The target is 4-oxalocrotonate tautomerase from Pseudomonadota: MPYLEIISPLLPAETKQRISRSVTEAVVAAFDVKAVTVTVFFQPLESSDYAHAGKLGYEDGRPVRVLIKVHAYRRDVDARRRAAAHITAGFNDACAPMVTDTAVYFFDRDLDEVAHDGMLASDHRVA

The starting binder is a nanobody: QVQLVESGGGLVQAGGTLKLSCAASGSTFSELALAWYRQAPGKQRELVASILTGGSTYYADSVKGRFTISKDNAENTLYLRMNSLKPEDTAVYYCKAYDWLSETGETYWGQGTQVTVSS

Co-folded model of the target and the binder:
């Protein structure tokens, strides 16, 4: 179930491959899930889609603000702390030499907020 | 099949330094997520530090700034350098390896090495 939305400038495919591997490993390690359950969506922004401190556009010589949204079933603070640390390190390392200011937001999902193939997770029998 | 053997534990005075090693035998060390755990008498096993395949690290608050996790892929060895040791660091230290890409999700544990910090 965990999925990540990565909102950043357009990145090269090979950079996205490194990011995908790093952030997937981070979520698996911190949230105790299997890699096959983790999905990553890249949502590229052009300069005209980005504003910071009331100023439109990316600014030369300044770190680029990146947002990583993590949707998963509820975890405790220690798990989120571990996930945030590993996700941020993995993302920033893959983007080098581009300097990023990476924010990670956690969205706790209840079982009745997730559906796969038309069935709520809350409607599955627990074996 | 990965086997893990810890070494480097012992008796040390408070304020001292130790370096633990975890030698791995088997295949694919560079693809393992690795961690150190510890268990003090009468307490539950707790995470001390972790290092992922790309080198990203995490530390428990109780050891941050004093302990350093590292690895040597060429020697198939995980390390924990422990500085400024305190009596509350006394525990059996365990090496853990996990293949995060495997469908079977195999977890491997070492037998542990005792660290005793005298006041």
């Amino acid at each position: 179930m965990p999925y990540l939305e990565i909102i950043s400038p357009l990145l090269p495919a090979e950079t996205k491959q490194r990011i995908s591997r790093s952030v997937t490993e981070a979520v698996v390690a911190a949230f105790d899930v299997k890699a096959v359950t983790v999905t990553v969506f890249f949502q590229p922004l052009e300069s005209s889609d980005y504003a910071h401190a009331g100023k439109l556009g990316y600014e030369d010589g300044r770190p680029v603000r990146v947002l990583i949204k993590v949707h998963a079933y509820r975890r405790d603070v220690d798990a989120r702390r571990r996930a945030a640390a590993h996700i941020t390190a993995g993302f920033n390392d893959a983007c080098a030499p581009m300097v990023t200011d990476t924010a990670v937001y956690f969205f706790d999902r209840d079982l009745d907020e997730v559906a796969h193939d038309g069935m709520l997770a809350s409607d599955h029998r627990v074996a | 099949q990965v086997q893990l053997v810890e070494s480097g534990g012992g008796l040390v005075q408070a304020g001292g330094t130790l370096k633990l090693s975890c030698a791995a035998s088997g295949s694919t060390f560079s693809e393992l997520a690795l961690a150190w755990y510890r268990q003090a008498p009468g307490k539950q096993r707790e995470l001390v530090a972790s290092i992922l395949t790309g080198g990203s690290t995490y530390y428990a608050d109780s050891v941050k700034g004093r302990f350093t996790i590292s690895k040597d892929n060429a020697e198939n060895t995980l390390y924990l350098r422990m500085n400024s040791l305190k009596p509350e660091d006394t525990a059996v230290y365990y090496c853990k390896a996990y293949d995060w890409l495997s469908e079977t999700g195999e977890t491997y544990w070492g037998q542990g090495t005792q660290v005793t910090v005298s006041s």

All structures and binding changes described here are computed predictions rather than measurements.

Step 1 changed the binder's threonine 57 to serine in CDR2 and serine 102 to valine in CDR3. Thr57 only grazed the target's His86, and Ser102 had no consistent partner. Together, the substitutions were predicted to disfavor binding, so the starting design remained the reference, the best design so far and the basis for the next step. The variant could not be placed reliably on the target, a loss that the sparse original contacts do not explain.

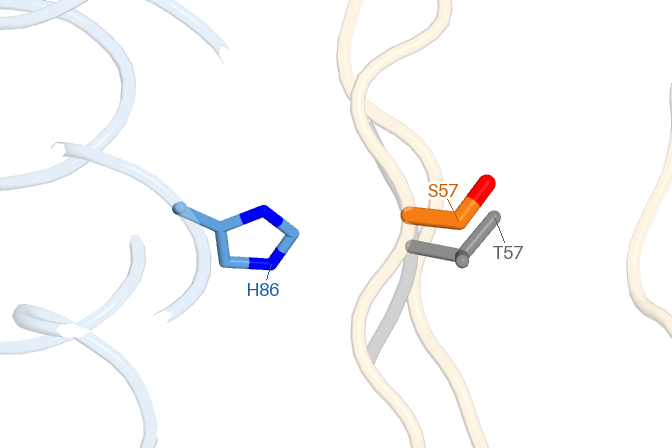
Threonine 57 to serine beside the target's His86, with the old side chain in gray, the new one in orange and target residues in blue. Here and below, any dashes link polar atoms that lie close in one sampled model; the description keeps to bonds found in a majority of the models.

Step 2 changed tyrosine 98 to phenylalanine in CDR3, where the tyrosine brushed the target's Val28 and Val33. The prediction suggested essentially unchanged binding, and the reference was kept. Phe98 rested against the target's Val28, which implies that the ring suits this nonpolar neighbor and that the hydroxyl added little.

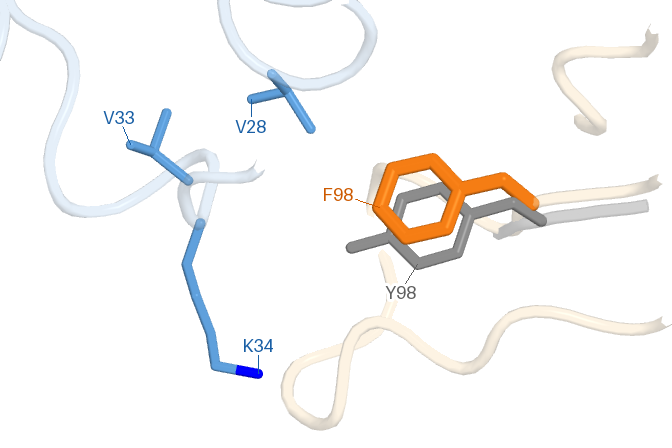
Tyrosine 98 to phenylalanine, with the target's Val28, Val33 and Lys34.

Step 3 changed threonine 53 to isoleucine in CDR2. Thr53 lay against Glu25, on a target helix, and hydrogen-bonded to it through both backbone and side chain. The variant was modelled to engage the target far less strongly than the reference did and was dropped. No dependable binding orientation emerged, probably because isoleucine put a larger, purely hydrocarbon group where a hydroxyl had served the charged carboxylate.

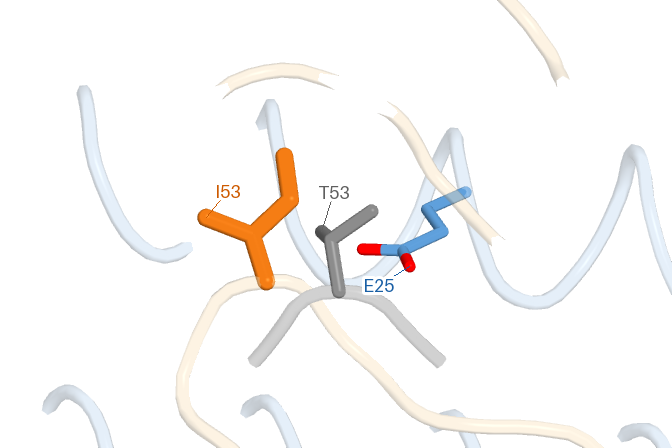
Threonine 53 to isoleucine, next to the target's Glu25.

Step 4 combined leucine 52 to tyrosine with threonine 57 to methionine, both in CDR2. Leu52 nestled among the target's Glu25, Ala26 and His86, while Thr57 just reached that histidine. This binder was expected to bind far less avidly than the reference, and neither substitution was kept. Its position on the target was uncertain. A tyrosine ring may be too large for the leucine's space, though the methionine could share the blame.

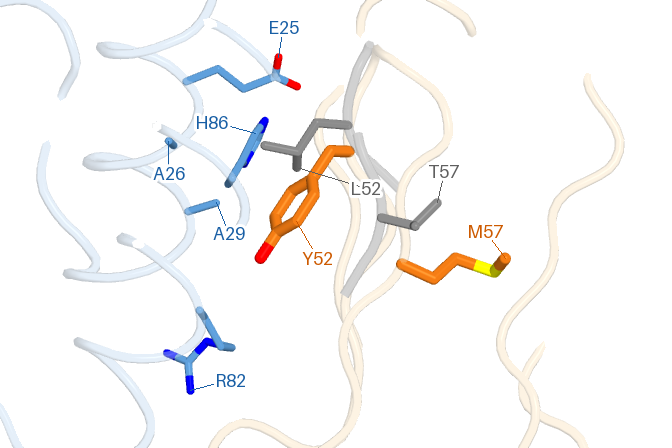
Leucine 52 to tyrosine and threonine 57 to methionine, with the target's Glu25, Ala26, Ala29, Arg82 and His86.

Step 5 changed threonine 53 to valine and serine 56 to asparagine. These CDR2 residues hydrogen-bonded to the target's Glu25 and His86, respectively. Bearing both substitutions, the binder was predicted to bind much less strongly and was set aside. It found no well-defined placement. Valine has nearly the shape of threonine but lacks its hydroxyl, which again points toward that group, although the longer asparagine may also have fitted poorly.

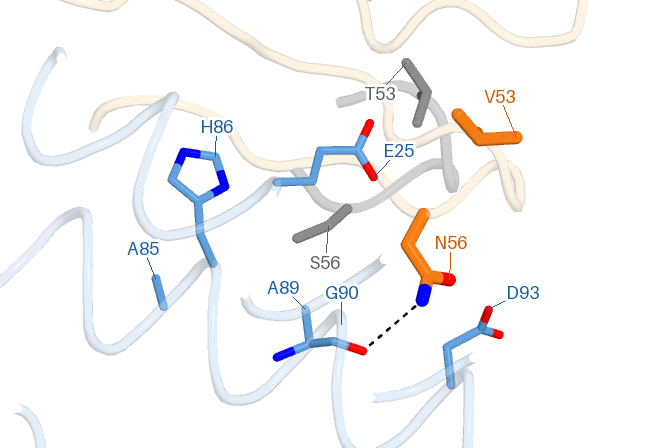
Serine 56 to asparagine and threonine 53 to valine, with target residues including Glu25, His86 and Ala89.

Step 6 changed tyrosine 58 to phenylalanine in CDR2 and glycine 105 to glutamate in CDR3. Tyr58 leaned on the target's Arg81, Arg82 and His86, and Gly105 skimmed Lys34 in a target loop. Applied to the reference, the pair disfavored predicted binding and was not retained. Yet Phe58 kept the same neighbors, and Glu105 gained contacts, including hydrogen bonds with the target's Lys34 and the backbone of its Ala35 and Val36. These contacts do not explain the decline.

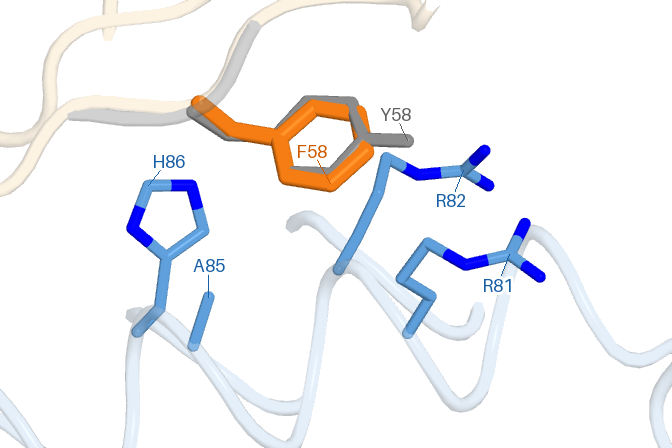
Tyrosine 58 to phenylalanine, with the target's Arg81, Arg82, Ala85 and His86.

Step 7 changed leucine 101 to isoleucine and glycine 105 to valine in CDR3. The old residues made only glancing contact with the target's Arg21 and Lys34, respectively. These substitutions were computed to disfavor binding, and the reference stood. The variant's docking was unresolved. Both new side chains branch close to the backbone, so either might have restricted the shape of the loop.

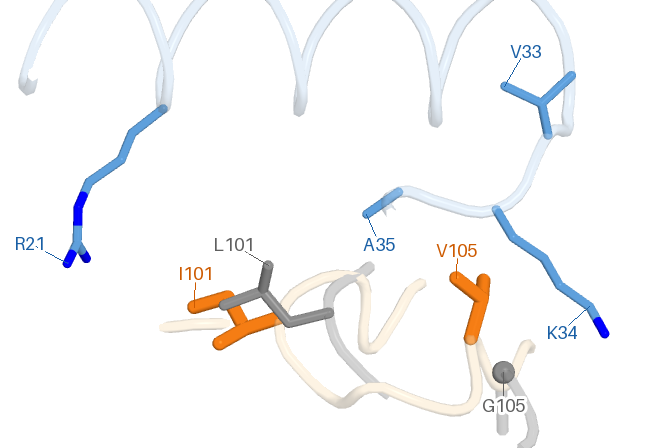
Glycine 105 to valine and leucine 101 to isoleucine, with the target's Arg21, Val33, Lys34 and Ala35.

Step 8 paired serine 50 to glycine in CDR2 with leucine 101 to phenylalanine in CDR3. Ser50 hydrogen-bonded to the target's His86, and Leu101 lay at the edge of its Arg21. Modelling suggested far poorer binding, so both were discarded. No trustworthy complex resulted. Glycine removes the bonding hydroxyl and loosens the backbone, while phenylalanine adds bulk, and either could be responsible.

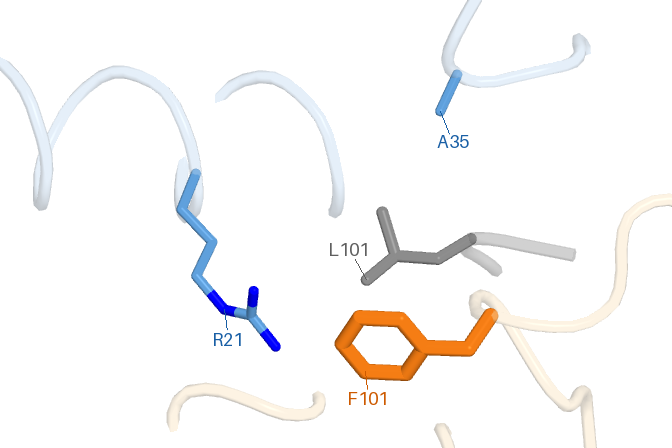
Leucine 101 to phenylalanine near the target's Arg21 and Ala35, with the variant laid onto the earlier design's pose.

Step 9 changed glycine 54 to phenylalanine in CDR2, where the glycine had scarcely met the target's Glu25. The variant was predicted to engage the target more strongly than the reference did, and it became the new reference. The ring lay across the target's Ser22, Glu25, Ala89 and Gly90. These mostly small helical residues probably leave a shallow surface that a flat side chain can cover. Elsewhere, the binder's Gly105 gained a backbone hydrogen bond to the target's Lys34, and the binder's Tyr58 lost contact with the target's His86.

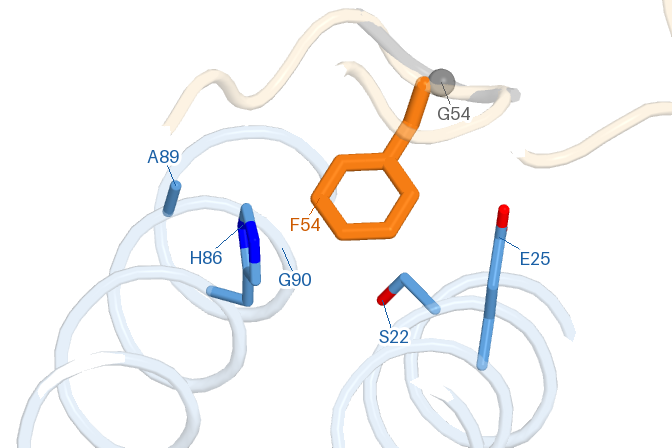
Glycine 54 to phenylalanine, with the target's Ser22, Glu25, His86, Ala89 and Gly90.

Step 10, with Phe54 in place, changed leucine 52 to isoleucine and threonine 53 to leucine. Leu52 touched the target's Glu25, Ala26, Ala29 and His86, and Thr53 still hydrogen-bonded to that glutamate. The resulting binder was expected to bind far less avidly than the reference and went no further. It could not be positioned with any certainty. Losing the Thr53 hydroxyl is a plausible cause, but the altered branching at 52 cannot be ruled out.

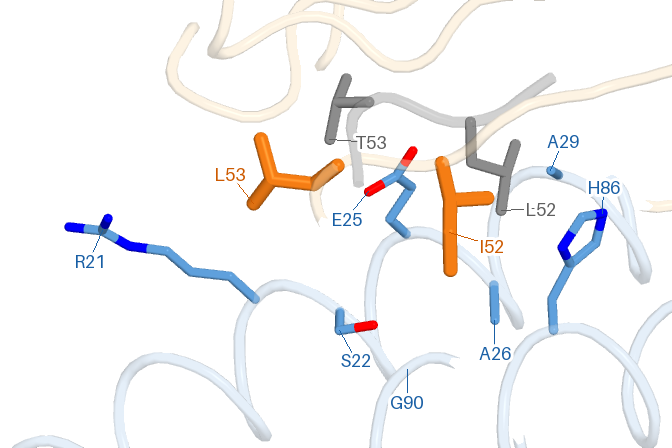
Leucine 52 to isoleucine and threonine 53 to leucine, with target residues including Glu25, Ala26, Ala29 and His86.

Step 11 changed tryptophan 100 to glutamate in CDR3, where the indole ring rested on the target's Arg21 and Thr24. With this substitution, the binder was modelled to bind much less strongly, so Trp100 stayed. No clear binding mode appeared. Although glutamate could in principle pair with arginine, this stretch of helix seems to prefer a broad ring lying against its side chains.

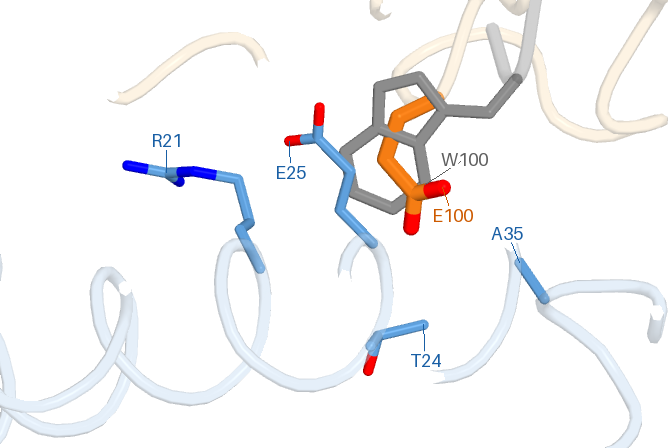
Tryptophan 100 to glutamate, with the target's Arg21, Thr24, Glu25 and Ala35.

Step 12 tried tyrosine 98 to phenylalanine on the current reference, in which Tyr98 sat against the target's Val28. The substitution was about neutral for predicted binding and was not adopted. Phe98 preserved that contact, again suggesting that the ring was sufficient. The binder's Thr104 and Gly105 lost their backbone hydrogen bonds to the target's Lys34, apparently at little cost.

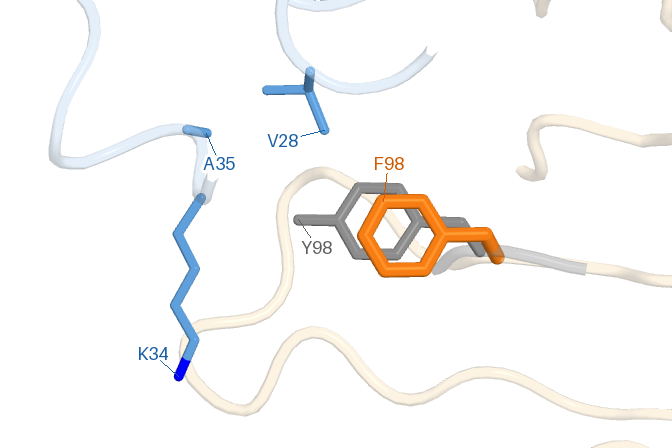
Tyrosine 98 to phenylalanine, with the target's Val28, Lys34 and Ala35.

Step 13 changed serine 56 to glutamine in CDR2 and tyrosine 98 to leucine in CDR3. Ser56 touched and hydrogen-bonded to the target's His86, while Tyr98 met the target's Val28. The combination was predicted to strongly disfavor binding and was dropped. The modelled arrangement was unreliable. Glutamine may be too long to reproduce the serine's bond, and leucine may not replace an aromatic ring, but neither was tested alone.

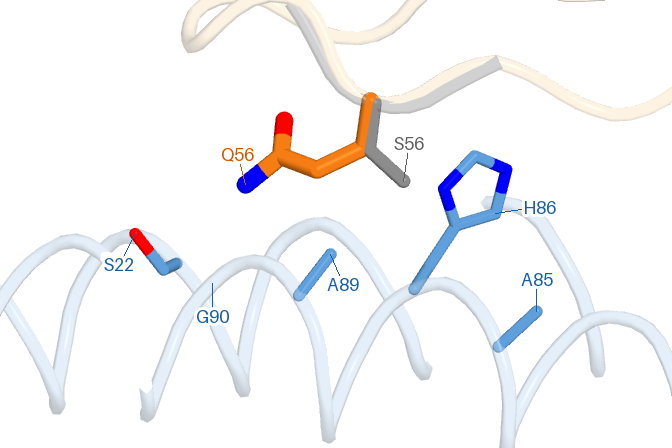
Serine 56 to glutamine, with the target's Ser22, Ala85, His86, Ala89 and Gly90.

Step 14 changed glutamate 31 to aspartate in CDR1 and tryptophan 100 to aspartate in CDR3. Glu31 formed a salt bridge with the target's Arg21, and Trp100 covered that arginine and the target's Thr24. The calculation pointed to far poorer binding, leaving the reference unchanged. The variant had no settled orientation. Loss of the indole probably hurt, and shortening the acid at 31 may also have strained the salt bridge.

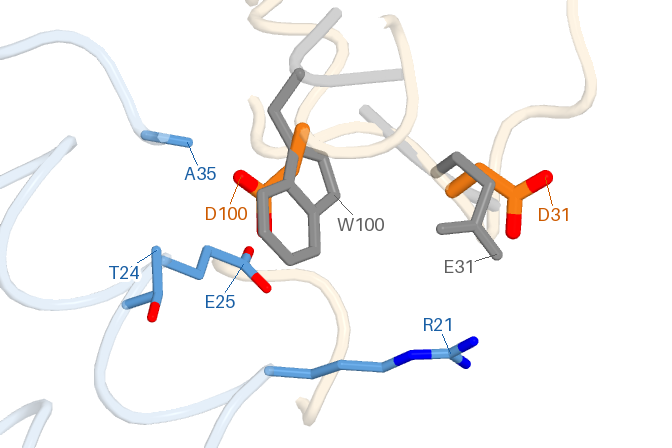
Tryptophan 100 to aspartate and glutamate 31 to aspartate, with the target's Arg21, Thr24, Glu25 and Ala35.

Step 15 combined alanine 33 to asparagine in CDR1 with tryptophan 100 to aspartate. Ala33 lightly touched the target's Glu25, and Trp100 lay on the target's Arg21 and Thr24. This variant was predicted to engage the target far less strongly than the reference did and was discarded. It too lacked a convincing placement. The missing tryptophan again offers a likely reason, with the asparagine's role unknown.

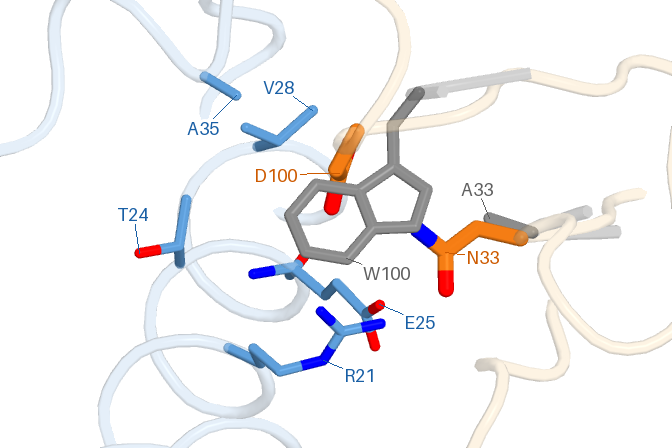
Tryptophan 100 to aspartate and alanine 33 to asparagine, with the target's Arg21, Thr24, Glu25, Val28 and Ala35.

Step 16 changed tryptophan 100 to glutamine, replacing the ring over the target's Arg21 and Thr24 with a neutral amide. The binder was expected to bind less avidly than the reference, and tryptophan was retained. Gln100 only brushed the target's Arg21 and Glu25. The binder's Ala33 and Tyr98 settled against that glutamate, and its Lys96 formed a salt bridge with the target's Asp32. Meanwhile, its Ser56 lost packing against the target's His86, and its Thr104 and Gly105 lost their bonds to the target's Lys34. The decline was milder than with glutamate, suggesting that losing the ring hurts and that negative charge near the target's Glu25 adds a penalty.

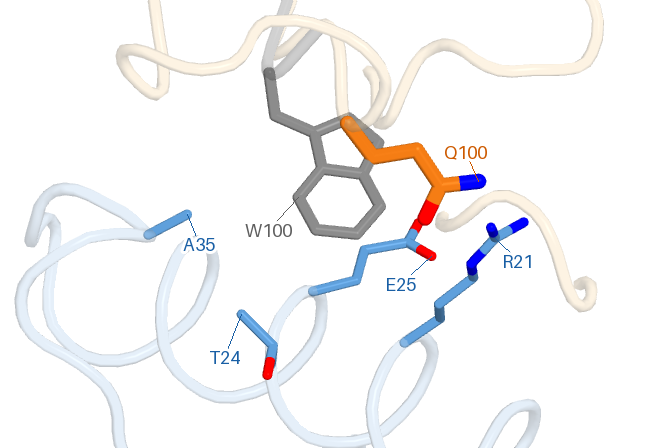
Tryptophan 100 to glutamine, with the target's Arg21, Thr24, Glu25 and Ala35.

Step 17 changed serine 50 to aspartate in CDR2 and threonine 104 to glutamate in CDR3. In this reference, Ser50 made only faint contact with the target's His86, and the Thr104 backbone hydrogen-bonded to the target's Lys34. Applied together, the substitutions greatly favored predicted binding, and the variant became the reference. Asp50 formed a salt bridge with the target's Arg82 and both touched and hydrogen-bonded to its His86. The binder's framework Tyr37 gained a hydrogen bond to the same arginine, and its Tyr58 regained the histidine. Glu104 merely grazed the target's Lys34. An acid at 50 facing this basic patch is the likelier source of the gain, though the substitutions were never separated.

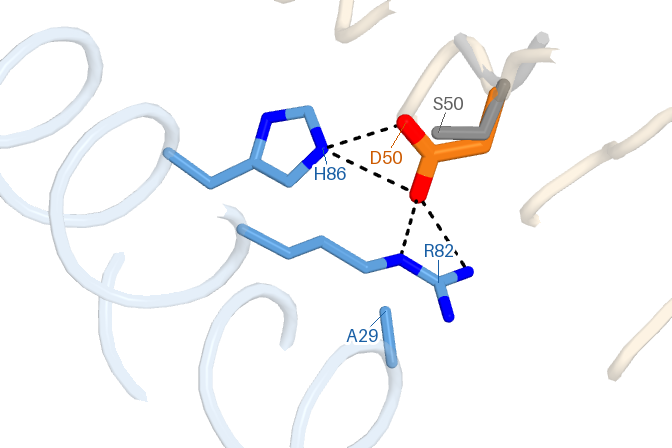
Serine 50 to aspartate, with the target's Ala29, Arg82 and His86.

Step 18 changed threonine 53 to serine, where Thr53 still pressed against the target's Glu25 and hydrogen-bonded to it. Bearing serine, the binder was predicted to bind with about the same strength, so the reference kept threonine. Ser53 lost the packing but preserved the backbone and side-chain hydrogen bonds. Alongside the isoleucine, valine and leucine variants, this suggests that the hydroxyl matters much more than the methyl group.

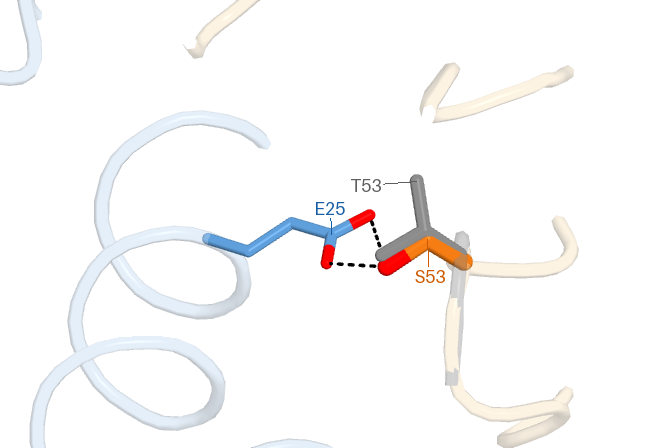
Threonine 53 to serine, next to the target's Glu25.

The best design overall came from step 17 and carried glycine 54 to phenylalanine, serine 50 to aspartate and threonine 104 to glutamate. It was predicted to bind far better than the starting nanobody, with a confidently modelled interface.

Its sequence is: QVQLVESGGGLVQAGGTLKLSCAASGSTFSELALAWYRQAPGKQRELVADILTFGSTYYADSVKGRFTISKDNAENTLYLRMNSLKPEDTAVYYCKAYDWLSEEGETYWGQGTQVTVSS

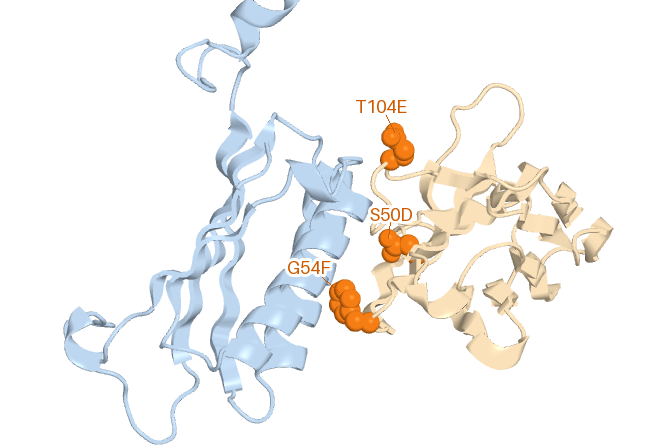
The final complex, with the target in pale blue, the binder in pale orange and the side chains that differ from the start as orange spheres.

The predictions favor a binder that holds this target's helices mainly through CDR2. They point to an aspartate at binder position 50 facing the target's Arg82 and His86, supported by the binder's Tyr37, Leu47, Ser56 and Tyr58. Position 52 is well served by leucine, and 53 by a small hydroxyl-bearing side chain for the target's Glu25. At 54, phenylalanine covers the surface around the target's Ser22 and Gly90. In CDR3, they favor tryptophan at 100 over the target's Arg21 and Thr24, with the binder's Leu101 alongside, and accept either tyrosine or phenylalanine at 98 against the target's Val28.

The clearest things to avoid, according to the predictions, are a purely hydrocarbon side chain at 53 and a smaller polar residue at 100, especially an acid. Tyrosine or isoleucine at 52, longer amides at 56, glycine at 50 and replacements for the binder's Leu101 or Gly105 also deserve caution, although each fared poorly only in combination with another substitution.